# Nanobody variants against the toxin CcdB

The target was the toxin CcdB from Pseudomonadota: MARYDFYRNADGNGYLLDVQSDLLEGLNTRVVIPLMPPQIAPVPGRRLNPTFAIDGKDHVMVTQFISAFTASELSDAEGNLSKHHDDIVAALDMLFQGF

The starting nanobody, numbered sequentially rather than by an antibody scheme, was: QVQLVESGGGLVQAGGSLRLSCAASGRTSSPLMMGWYRQAPGKQRELVAAILFDGTLFYGDFVKGRFTISRGNAKNTVYLQMNSLSVEDTAVYYCAAMYYGRSETDPGKLAFTLYWGQGTQVTVSS

Co-folded model of the target and the binder:
């Protein structure tokens, strides 16, 4: 598992995005953020909650639902969002720094 | 497994008020989020109001201070007080609860799961 890998949500539409540094790959836990279809995402924020296309469908990064889970609780990786690094980091900065 | 029981919908004249209630059952843990969504004919389902496990509140932009979400003492019940209703508020209102934890379909895997009520009709007449 690598930074910005995303995993299919086991109970339906959406994904879980790994935002943990690769320097911390030895930990049993991964820090993840839900990627939700826009119709169910409980957030309207622009910078905090960027939208990414996965398999042709928009998904909202619900940054404020950031959580840590054991690596074994994640499904198989579906892909990687490293091409969106700047938008992901900006959302994390908004969460932790406020600007 | 999780059941959401809604009440309080109905017909009301423009400028009027309604109070919706929803109770969640089927789990002992508190949901990560409870809230209200609405869907008018021909439109997509949209967020009206949500309350997170820590009490943080969110409102859709169209609410403009007219609606208030609150949570009961047991944290498995939410209310939506709707004031100053207009015809544009006519929709089916769905209670929703999101849980974060074990998958129901693949135990041992992480999932976020959004459960929905059956919906309650709100009709605002001019």
């Amino acid at each position: 598992m690598a930074r910005y890998d995303f995993y299919r949500n086991a109970d339906g539409n959406g994904y879980l995005l790994d935002v943990q540094s690769d320097l911390l790959e030895g930990l049993n836990t991964r820090v993840v953020i839900p990627l939700m279809p826009p119709q169910i995402a409980p957030v309207p924020g622009r910078r905090l909650n960027p939208t990414f296309a996965i398999d042709g469908k928009d998904h909202v990064m619900v940054t404020q639902f950031i959580s840590a889970f054991t690596a074994s609780e994640l499904s198989d990786a579906e892909g990687n969002l490293s091409k969106h690094h700047d938008d992901i980091v900006a959302a994390l900065d908004m969460l932790f720094q406020g600007f | 497994q999780v059941q959401l029981v809604e009440s309080g919908g109905g017909l009301v004249q423009a400028g009027g008020s309604l109070r919706l209630s929803c109770a969640a059952s089927g789990r002992t843990s508190s949901p990560l989020m409870m809230g209200w969504y609405r869907q008018a004919p021909g439109k997509q389902r949209e967020l009206v109001a949500a309350i997170l496990f820590d009490g943080t509140l969110f409102y859709g932009d169209f609410v403009k201070g007219r609606f208030t979400i609150s949570r009961g003492n047991a944290k498995n019940t939410v209310y939506l007080q709707m004031n100053s209703l207009s015809v544009e508020d006519t929709a089916v209102y769905y209670c929703a609860a999101m849980y974060y934890g074990r998958s129901e379909t693949d135990p041992g895997k992480l999932a976020f799961t959004l459960y929905w009520g059956q919906g309650t009709q709100v009709t605002v007449s001019s």

All structures, and all gains, losses and ties described here, were computed rather than measured.

## 1. p.Glu104His and p.Lys109Asn

The starting nanobody served as the first working design. In its CDR3 loop, the Glu104 backbone hydrogen-bonded to target Asp11, while Lys109 bonded to the backbone of target Ser72 and Leu74 and rested against Ser75.

The modelled interaction got weaker, and both changes were dropped. His104 kept the backbone bond, but Asn109 only grazed the target. Asparagine was probably too short to reach lysine's partners, although the changes were not tested separately.

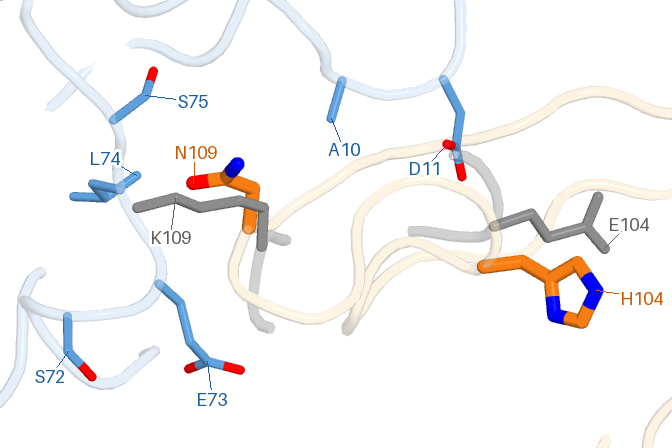
Changes p.Glu104His and p.Lys109Asn near target Asp11, Ser72, Leu74 and Ser75, with old side chains gray, new ones orange and target residues blue. Dashes in these pictures mark polar contacts in a single prediction; only those that persist from model to model count as bonds in the text.

## 2. p.Lys109Gln and p.Phe112Ser

Lys109 again started from its bonds to the target backbone. Phe112, also in CDR3, nestled among target Asn9, Gly14, Leu16, Pro34 and Met36, and its backbone bonded to Asn9.

This design scored far below the working design. It could not be placed reliably on CcdB, so its contacts were unknown. Replacing a large ring with a small polar group plausibly left a hydrophobic patch uncovered, though losing lysine may have contributed.

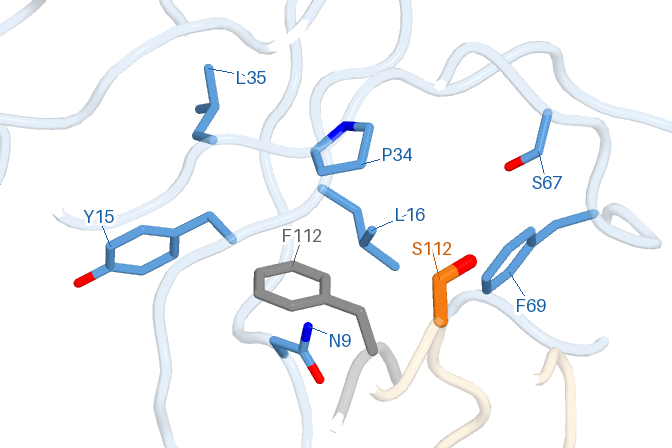
Change p.Phe112Ser with target Asn9, Leu16, Pro34 and Phe69.

## 3. p.Ser103His and p.Leu110Arg

In CDR3, Ser103 hydrogen-bonded to target Asp11. Leu110 lay against target Leu16, Phe69 and Glu73, pairing backbone to backbone with Glu73.

The pair was predicted to boost binding and entered the working design. His103 touched target Ala10 and Asp11 and bonded to the Ala10 backbone. Arg110 retained the contacts with target Phe69 and Glu73 and added a bond to the Ala68 backbone. Arginine's long stem and positive tip may have suited this aromatic and acidic surface, but neither change could be credited alone.

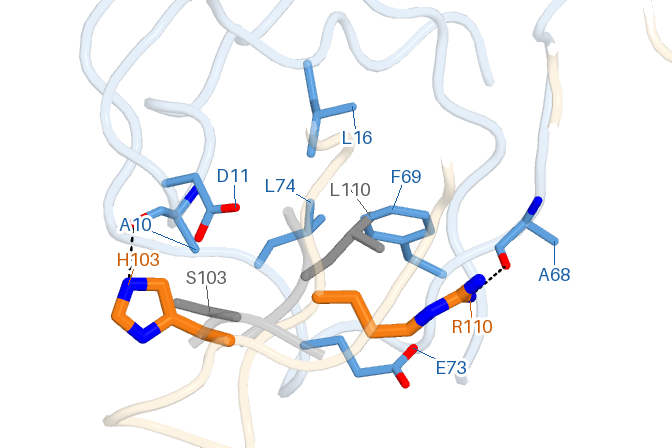
Changes p.Ser103His and p.Leu110Arg with target Ala10, Asp11, Ala68, Phe69 and Glu73.

## 4. p.Leu32Val and p.Arg102Ile

Leu32 in CDR1 leaned on target Phe65, and Arg102 in CDR3 formed a salt bridge with target Glu73.

Predicted binding diminished sharply, so neither change was kept. Val32 still touched target Phe65, whereas Ile102 made no lasting contact. Binder Tyr100, His103 and Lys109 each lost a hydrogen bond to the target backbone. Both new residues branch close to the main chain, and either might have distorted its loop, so the missing salt bridge was not necessarily the cause.

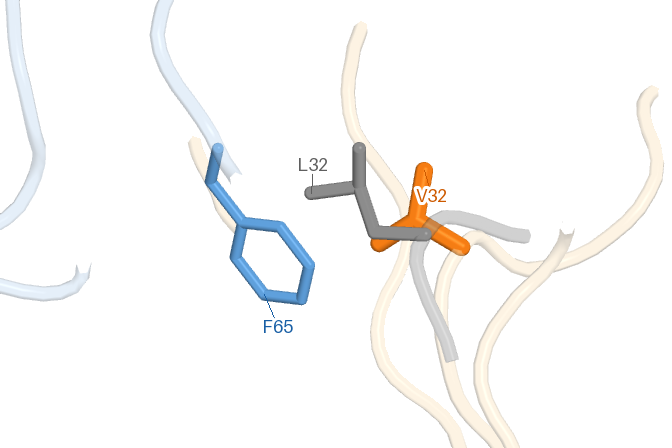
Change p.Leu32Val beside target Phe65.

## 5. p.Lys109Trp and p.Phe112Tyr

Lys109 bonded to the backbone of target Ser72 and Leu74, and Phe112 occupied the patch around target Leu16, Pro34 and Met36.

With these larger aromatics, the design fell far below the working design, and no dependable binding geometry emerged. Tyrosine's hydroxyl may have lacked room or a partner, and tryptophan could hardly mimic lysine's flexible amine. Their separate costs remained unknown.

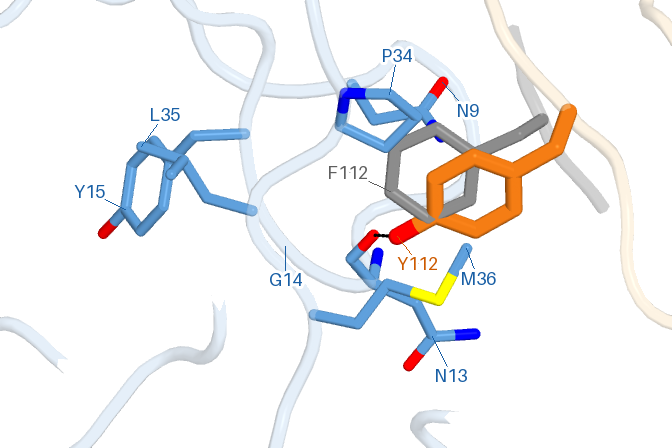
Change p.Phe112Tyr with target Asn9, Gly14, Pro34 and Met36.

## 6. p.Phe58Ser and p.Tyr100Lys

Phe58 in CDR2 covered target Pro42, Val43 and Pro44. Tyr100 in CDR3 touched target Pro34, Ser67 and Phe69 and bonded to the Phe65 backbone.

The modelled interaction was essentially unchanged, and the working design stayed. Ser58 bonded to the backbone of target Val43, while Lys100 bonded to target Ser67 and still met Phe69. New polar contacts may have offset the reduced aromatic packing. Binder Arg102 also lost its salt bridge without an evident net penalty.

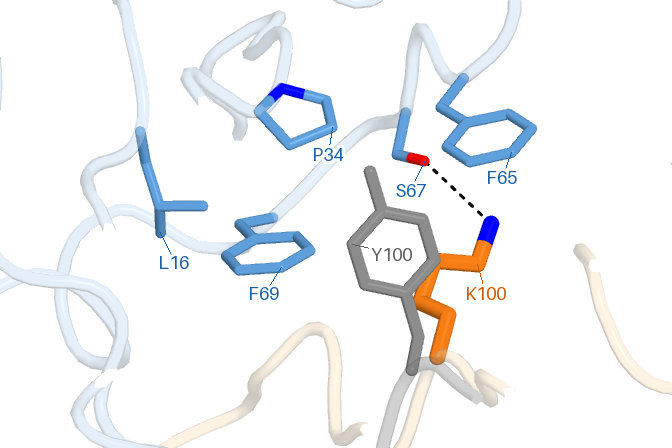
Change p.Tyr100Lys with target Pro34, Phe65, Ser67 and Phe69.

## 7. p.Met33Phe

Met33 in CDR1 contacted target Pro42 and Phe65.

This single change strengthened the modelled interaction and was carried forward. Phe33 touched the same residues, while binder Met98 lost contact with target Phe65. With no new partner involved, the gain probably came from fit: a flat, rigid ring can sit against proline and phenylalanine rings more snugly than a flexible methionine.

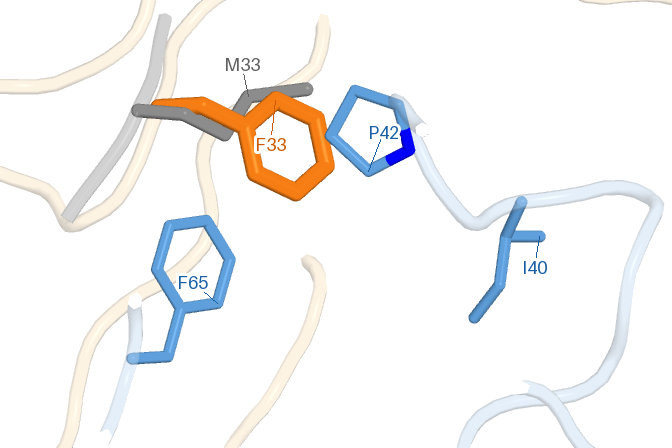
Change p.Met33Phe with target Ile40, Pro42 and Phe65.

## 8. p.Arg102Pro and p.His103Ser

Arg102 held its salt bridge with target Glu73, and His103 touched target Ala10 and bonded to its backbone. The second change restored the starting residue.

The result scored above the working design and replaced it. Pro102 hardly reached the target, but Ser103 and the backbones of binder Glu104 and Thr105 bonded to target Asp11. Thr105 also regained its bond to target Ala10. Proline may have stiffened CDR3 in a shape suited to this network, though its effect was not separated from serine's.

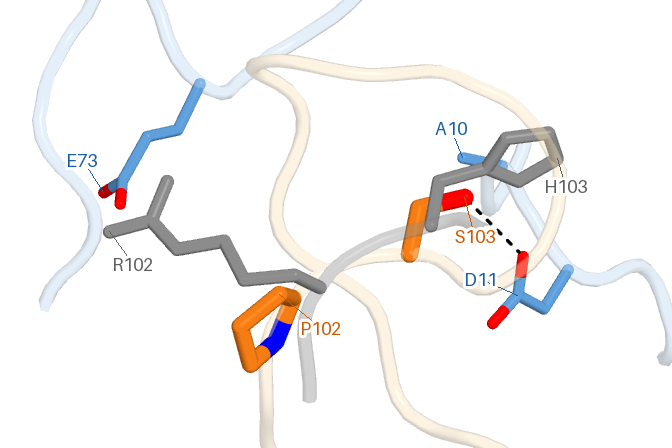
Changes p.Arg102Pro and p.His103Ser with target Ala10, Asp11 and Glu73.

## 9. p.Phe112Gln

Phe112 now contacted target Asn9, Asn13, Gly14, Leu16, Pro34 and Met36.

Glutamine was predicted to diminish binding greatly and was discarded. It preserved the backbone bond to target Asn9 but packed only against Pro34. This design isolated position 112 and suggested that the nonpolar ring mattered, in keeping with the serine and tyrosine designs.

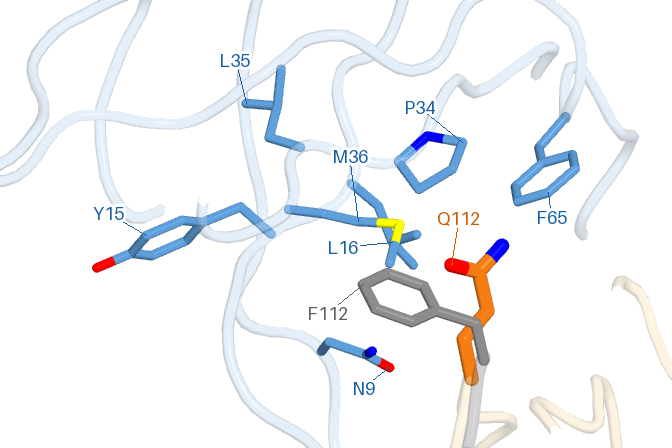
Change p.Phe112Gln with target Asn9, Leu16, Pro34 and Met36.

## 10. p.Phe58Met and p.Ser103Tyr

Phe58 rested on target Pro42 and Val43, while Ser103 belonged to the hydrogen-bond network around target Asp11.

The modelled interaction became much weaker, and the pair was set aside. Met58 spanned target Pro42 to Pro44. Tyr103 lay against target Ala10 and Asp11 without serine's hydrogen bond, and binder Glu104 lost its bond too. Crowding by tyrosine was a plausible cause, but binder Leu47 also lost contact with target Pro42, so methionine may have contributed.

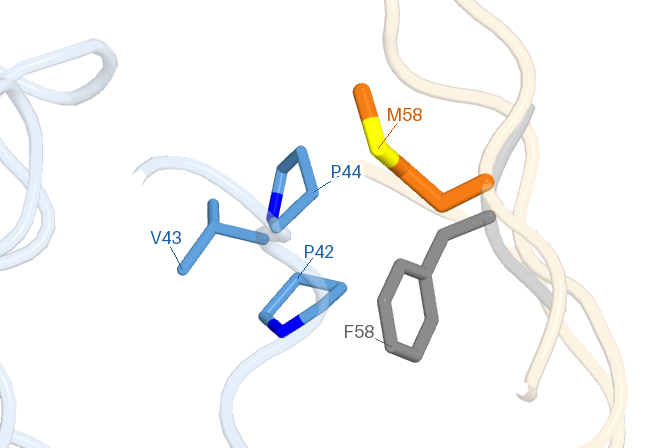
Change p.Phe58Met with target Pro42, Val43 and Pro44.

## 11. p.Phe58Asn and p.Ala111Gly

Phe58 covered target Pro42 and Val43, and Ala111 in CDR3 touched target Asp11.

This combination scored below the working design. Asn58 bonded to the backbone of target Val43 but left Pro42, as did binder Leu47. Gly111 made only glancing contacts, and binder Thr105 lost its bond to target Ala10. Reduced packing, a loop loosened by glycine, or both could have been responsible.

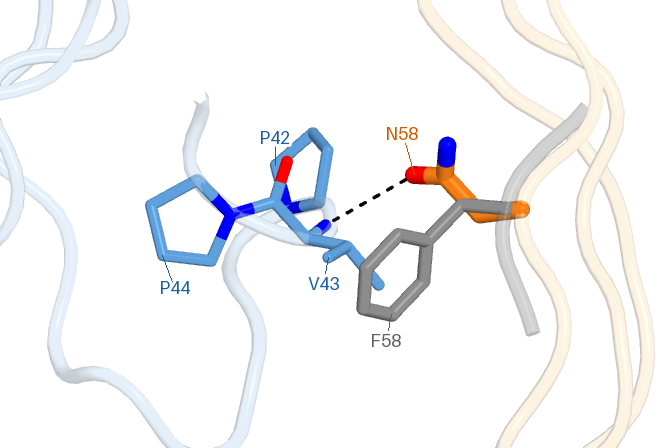
Change p.Phe58Asn with target Pro42, Val43 and Pro44.

## 12. p.Phe33Trp and p.Lys109His

Phe33 sat against target Pro42 and Phe65. Lys109 reached the backbone of target Ser72 and Leu74.

Together the changes diminished predicted binding, and neither was retained. Trp33 additionally touched target Ile40, while the hydrogen bond from binder framework Tyr37 moved from target Ile40 to Gln39. His109 touched target Glu73 but lacked lysine's bonds. That loss probably mattered, although the bulkier tryptophan may also have displaced its neighbours.

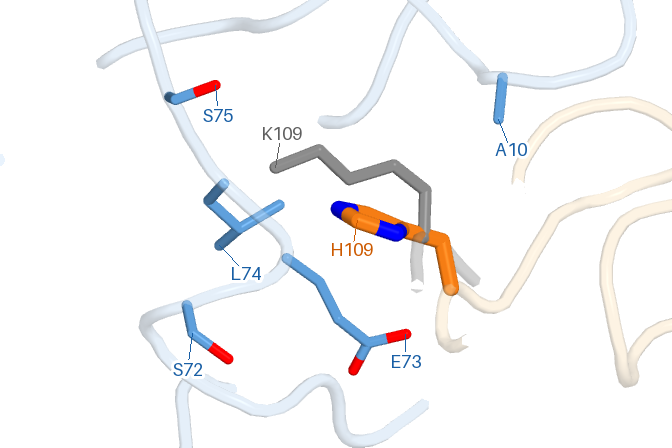
Change p.Lys109His with target Ser72, Glu73 and Leu74.

## 13. p.Arg110Tyr

Arg110 lay along target Phe69 and Glu73, with its backbone bonded to that of Glu73.

Tyrosine made the modelled interaction weaker, so arginine stayed. The contacts were unchanged and did not explain the result. One possibility was the loss of positive charge near the acidic target Glu73.

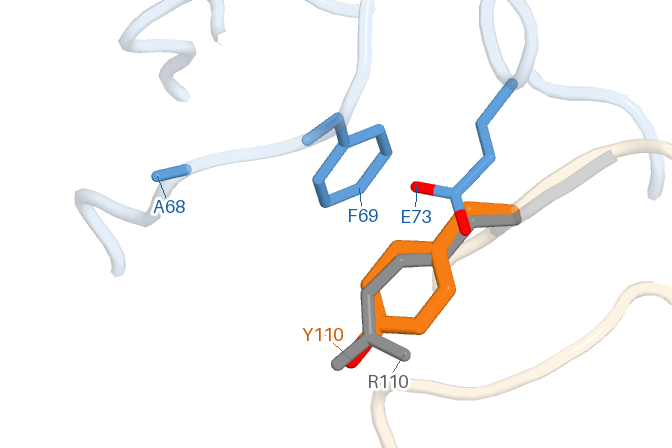
Change p.Arg110Tyr with target Ala68, Phe69 and Glu73.

## 14. p.Arg110Lys

The same arginine, against target Phe69 and Glu73, was next exchanged for lysine.

The design scored about level with the working design, which was retained. Lys110 reproduced arginine's contacts. Alongside the tyrosine result, this suggested a preference for a long, flexible, positive side chain, with no particular need for arginine's guanidinium group.

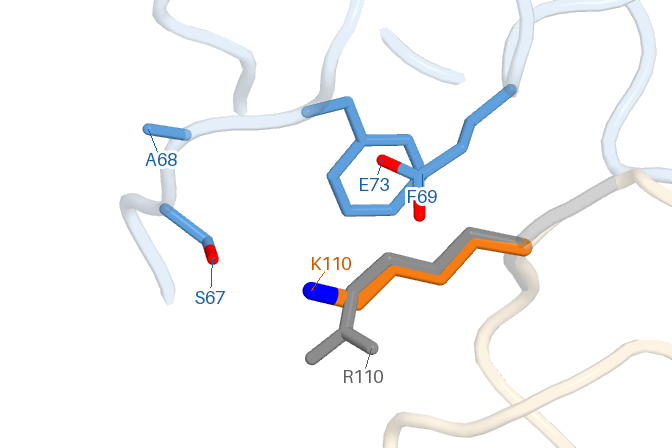
Change p.Arg110Lys with target Ser67, Ala68, Phe69 and Glu73.

## 15. p.Phe58Asn and p.Met98Phe

Phe58 contacted target Pro42 and Val43, and Met98 in CDR3 touched target Met36.

A weaker modelled interaction followed, and the changes were dropped. Asn58 again traded contact with target Pro42 for a bond to Val43. Phe98 reached target Met36 and Phe65, but binder Lys109 lost its bonds to the target backbone. The new ring may have shifted CDR3, although Asn58 had also appeared in an earlier lower-scoring design.

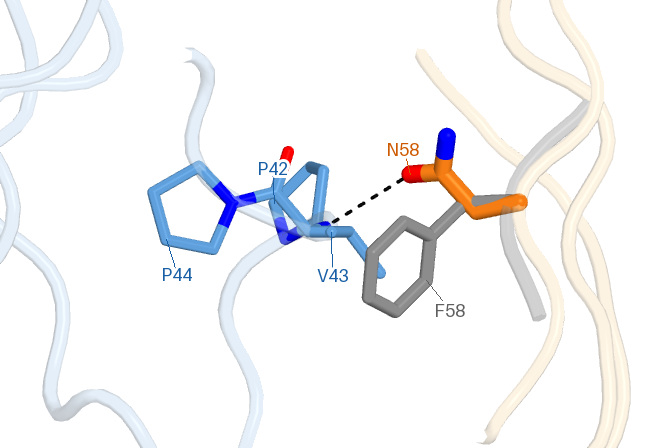
Change p.Phe58Asn beside target Pro42, Val43 and Pro44.

## 16. p.Phe33Val and p.Ala111Lys

Phe33 met target Pro42 and Phe65, while the small Ala111 sat against target Asp11.

The pair was predicted to diminish binding steeply and was rejected. Val33 kept the same partners, but binder Leu32 and Leu52 lost target Phe65 and Pro42, respectively. Lys111 formed a salt bridge with target Asp11, yet binder Glu104 came close to that same negative charge. Looser hydrophobic packing and a disturbed CDR3 may have outweighed the new bridge.

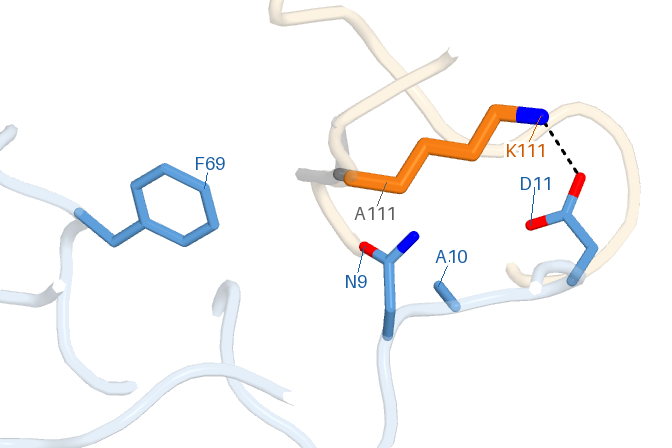
Change p.Ala111Lys with target Asn9, Ala10, Asp11 and Phe69.

## The resulting nanobody

Design 8 was the best overall. It carried p.Met33Phe, p.Arg102Pro and p.Leu110Arg, scored far above the start and had a confidently predicted interface.

Its sequence was: QVQLVESGGGLVQAGGSLRLSCAASGRTSSPLFMGWYRQAPGKQRELVAAILFDGTLFYGDFVKGRFTISRGNAKNTVYLQMNSLSVEDTAVYYCAAMYYGPSETDPGKRAFTLYWGQGTQVTVSS

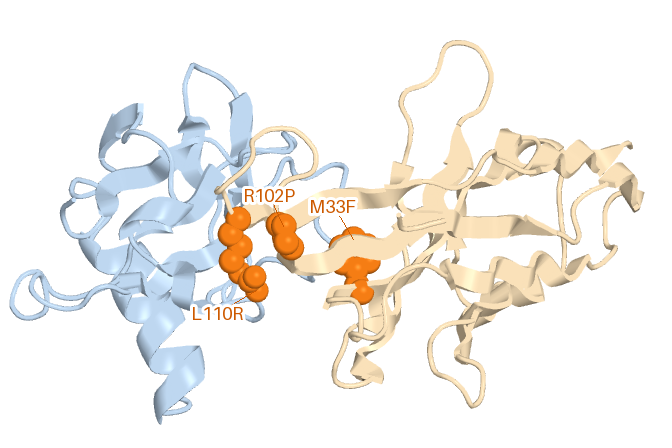
The whole complex, with CcdB pale blue, the nanobody pale orange and side chains differing from the start as orange spheres.

## What the predictions favored against CcdB

The predictions favored phenylalanine at binder position 112, over target Leu16, Pro34 and Met36, and at position 33, against target Pro42 and Phe65. Single changes supported both. Binder Leu32, Leu47, Leu52 and Phe58 surrounded the latter patch, Tyr37 and Leu114 held target Ile40, and binder Met98 and Tyr100 added further packing. Positions 58 and 100 had some latitude, accepting serine and lysine together.

The favored polar contacts came largely from CDR3. Ser103, Thr105, Thr113 and the Glu104 backbone bonded to target Asp11, with binder Pro102 and a small Ala111 alongside. Binder Lys109 reached the backbone of target Ser72 and Leu74, and position 110 did best with arginine or lysine beside target Glu73.

The clearest thing to avoid was a polar replacement for binder Phe112. Paired changes argued less directly against replacing Lys109 or Ala111, and against valine at 32 or 33, tryptophan at 33, asparagine at 58, phenylalanine at 98, isoleucine at 102 or tyrosine at 103. Extra contacts, even salt bridges, did not ensure stronger predicted binding when the existing packing and hydrogen bonds were disturbed.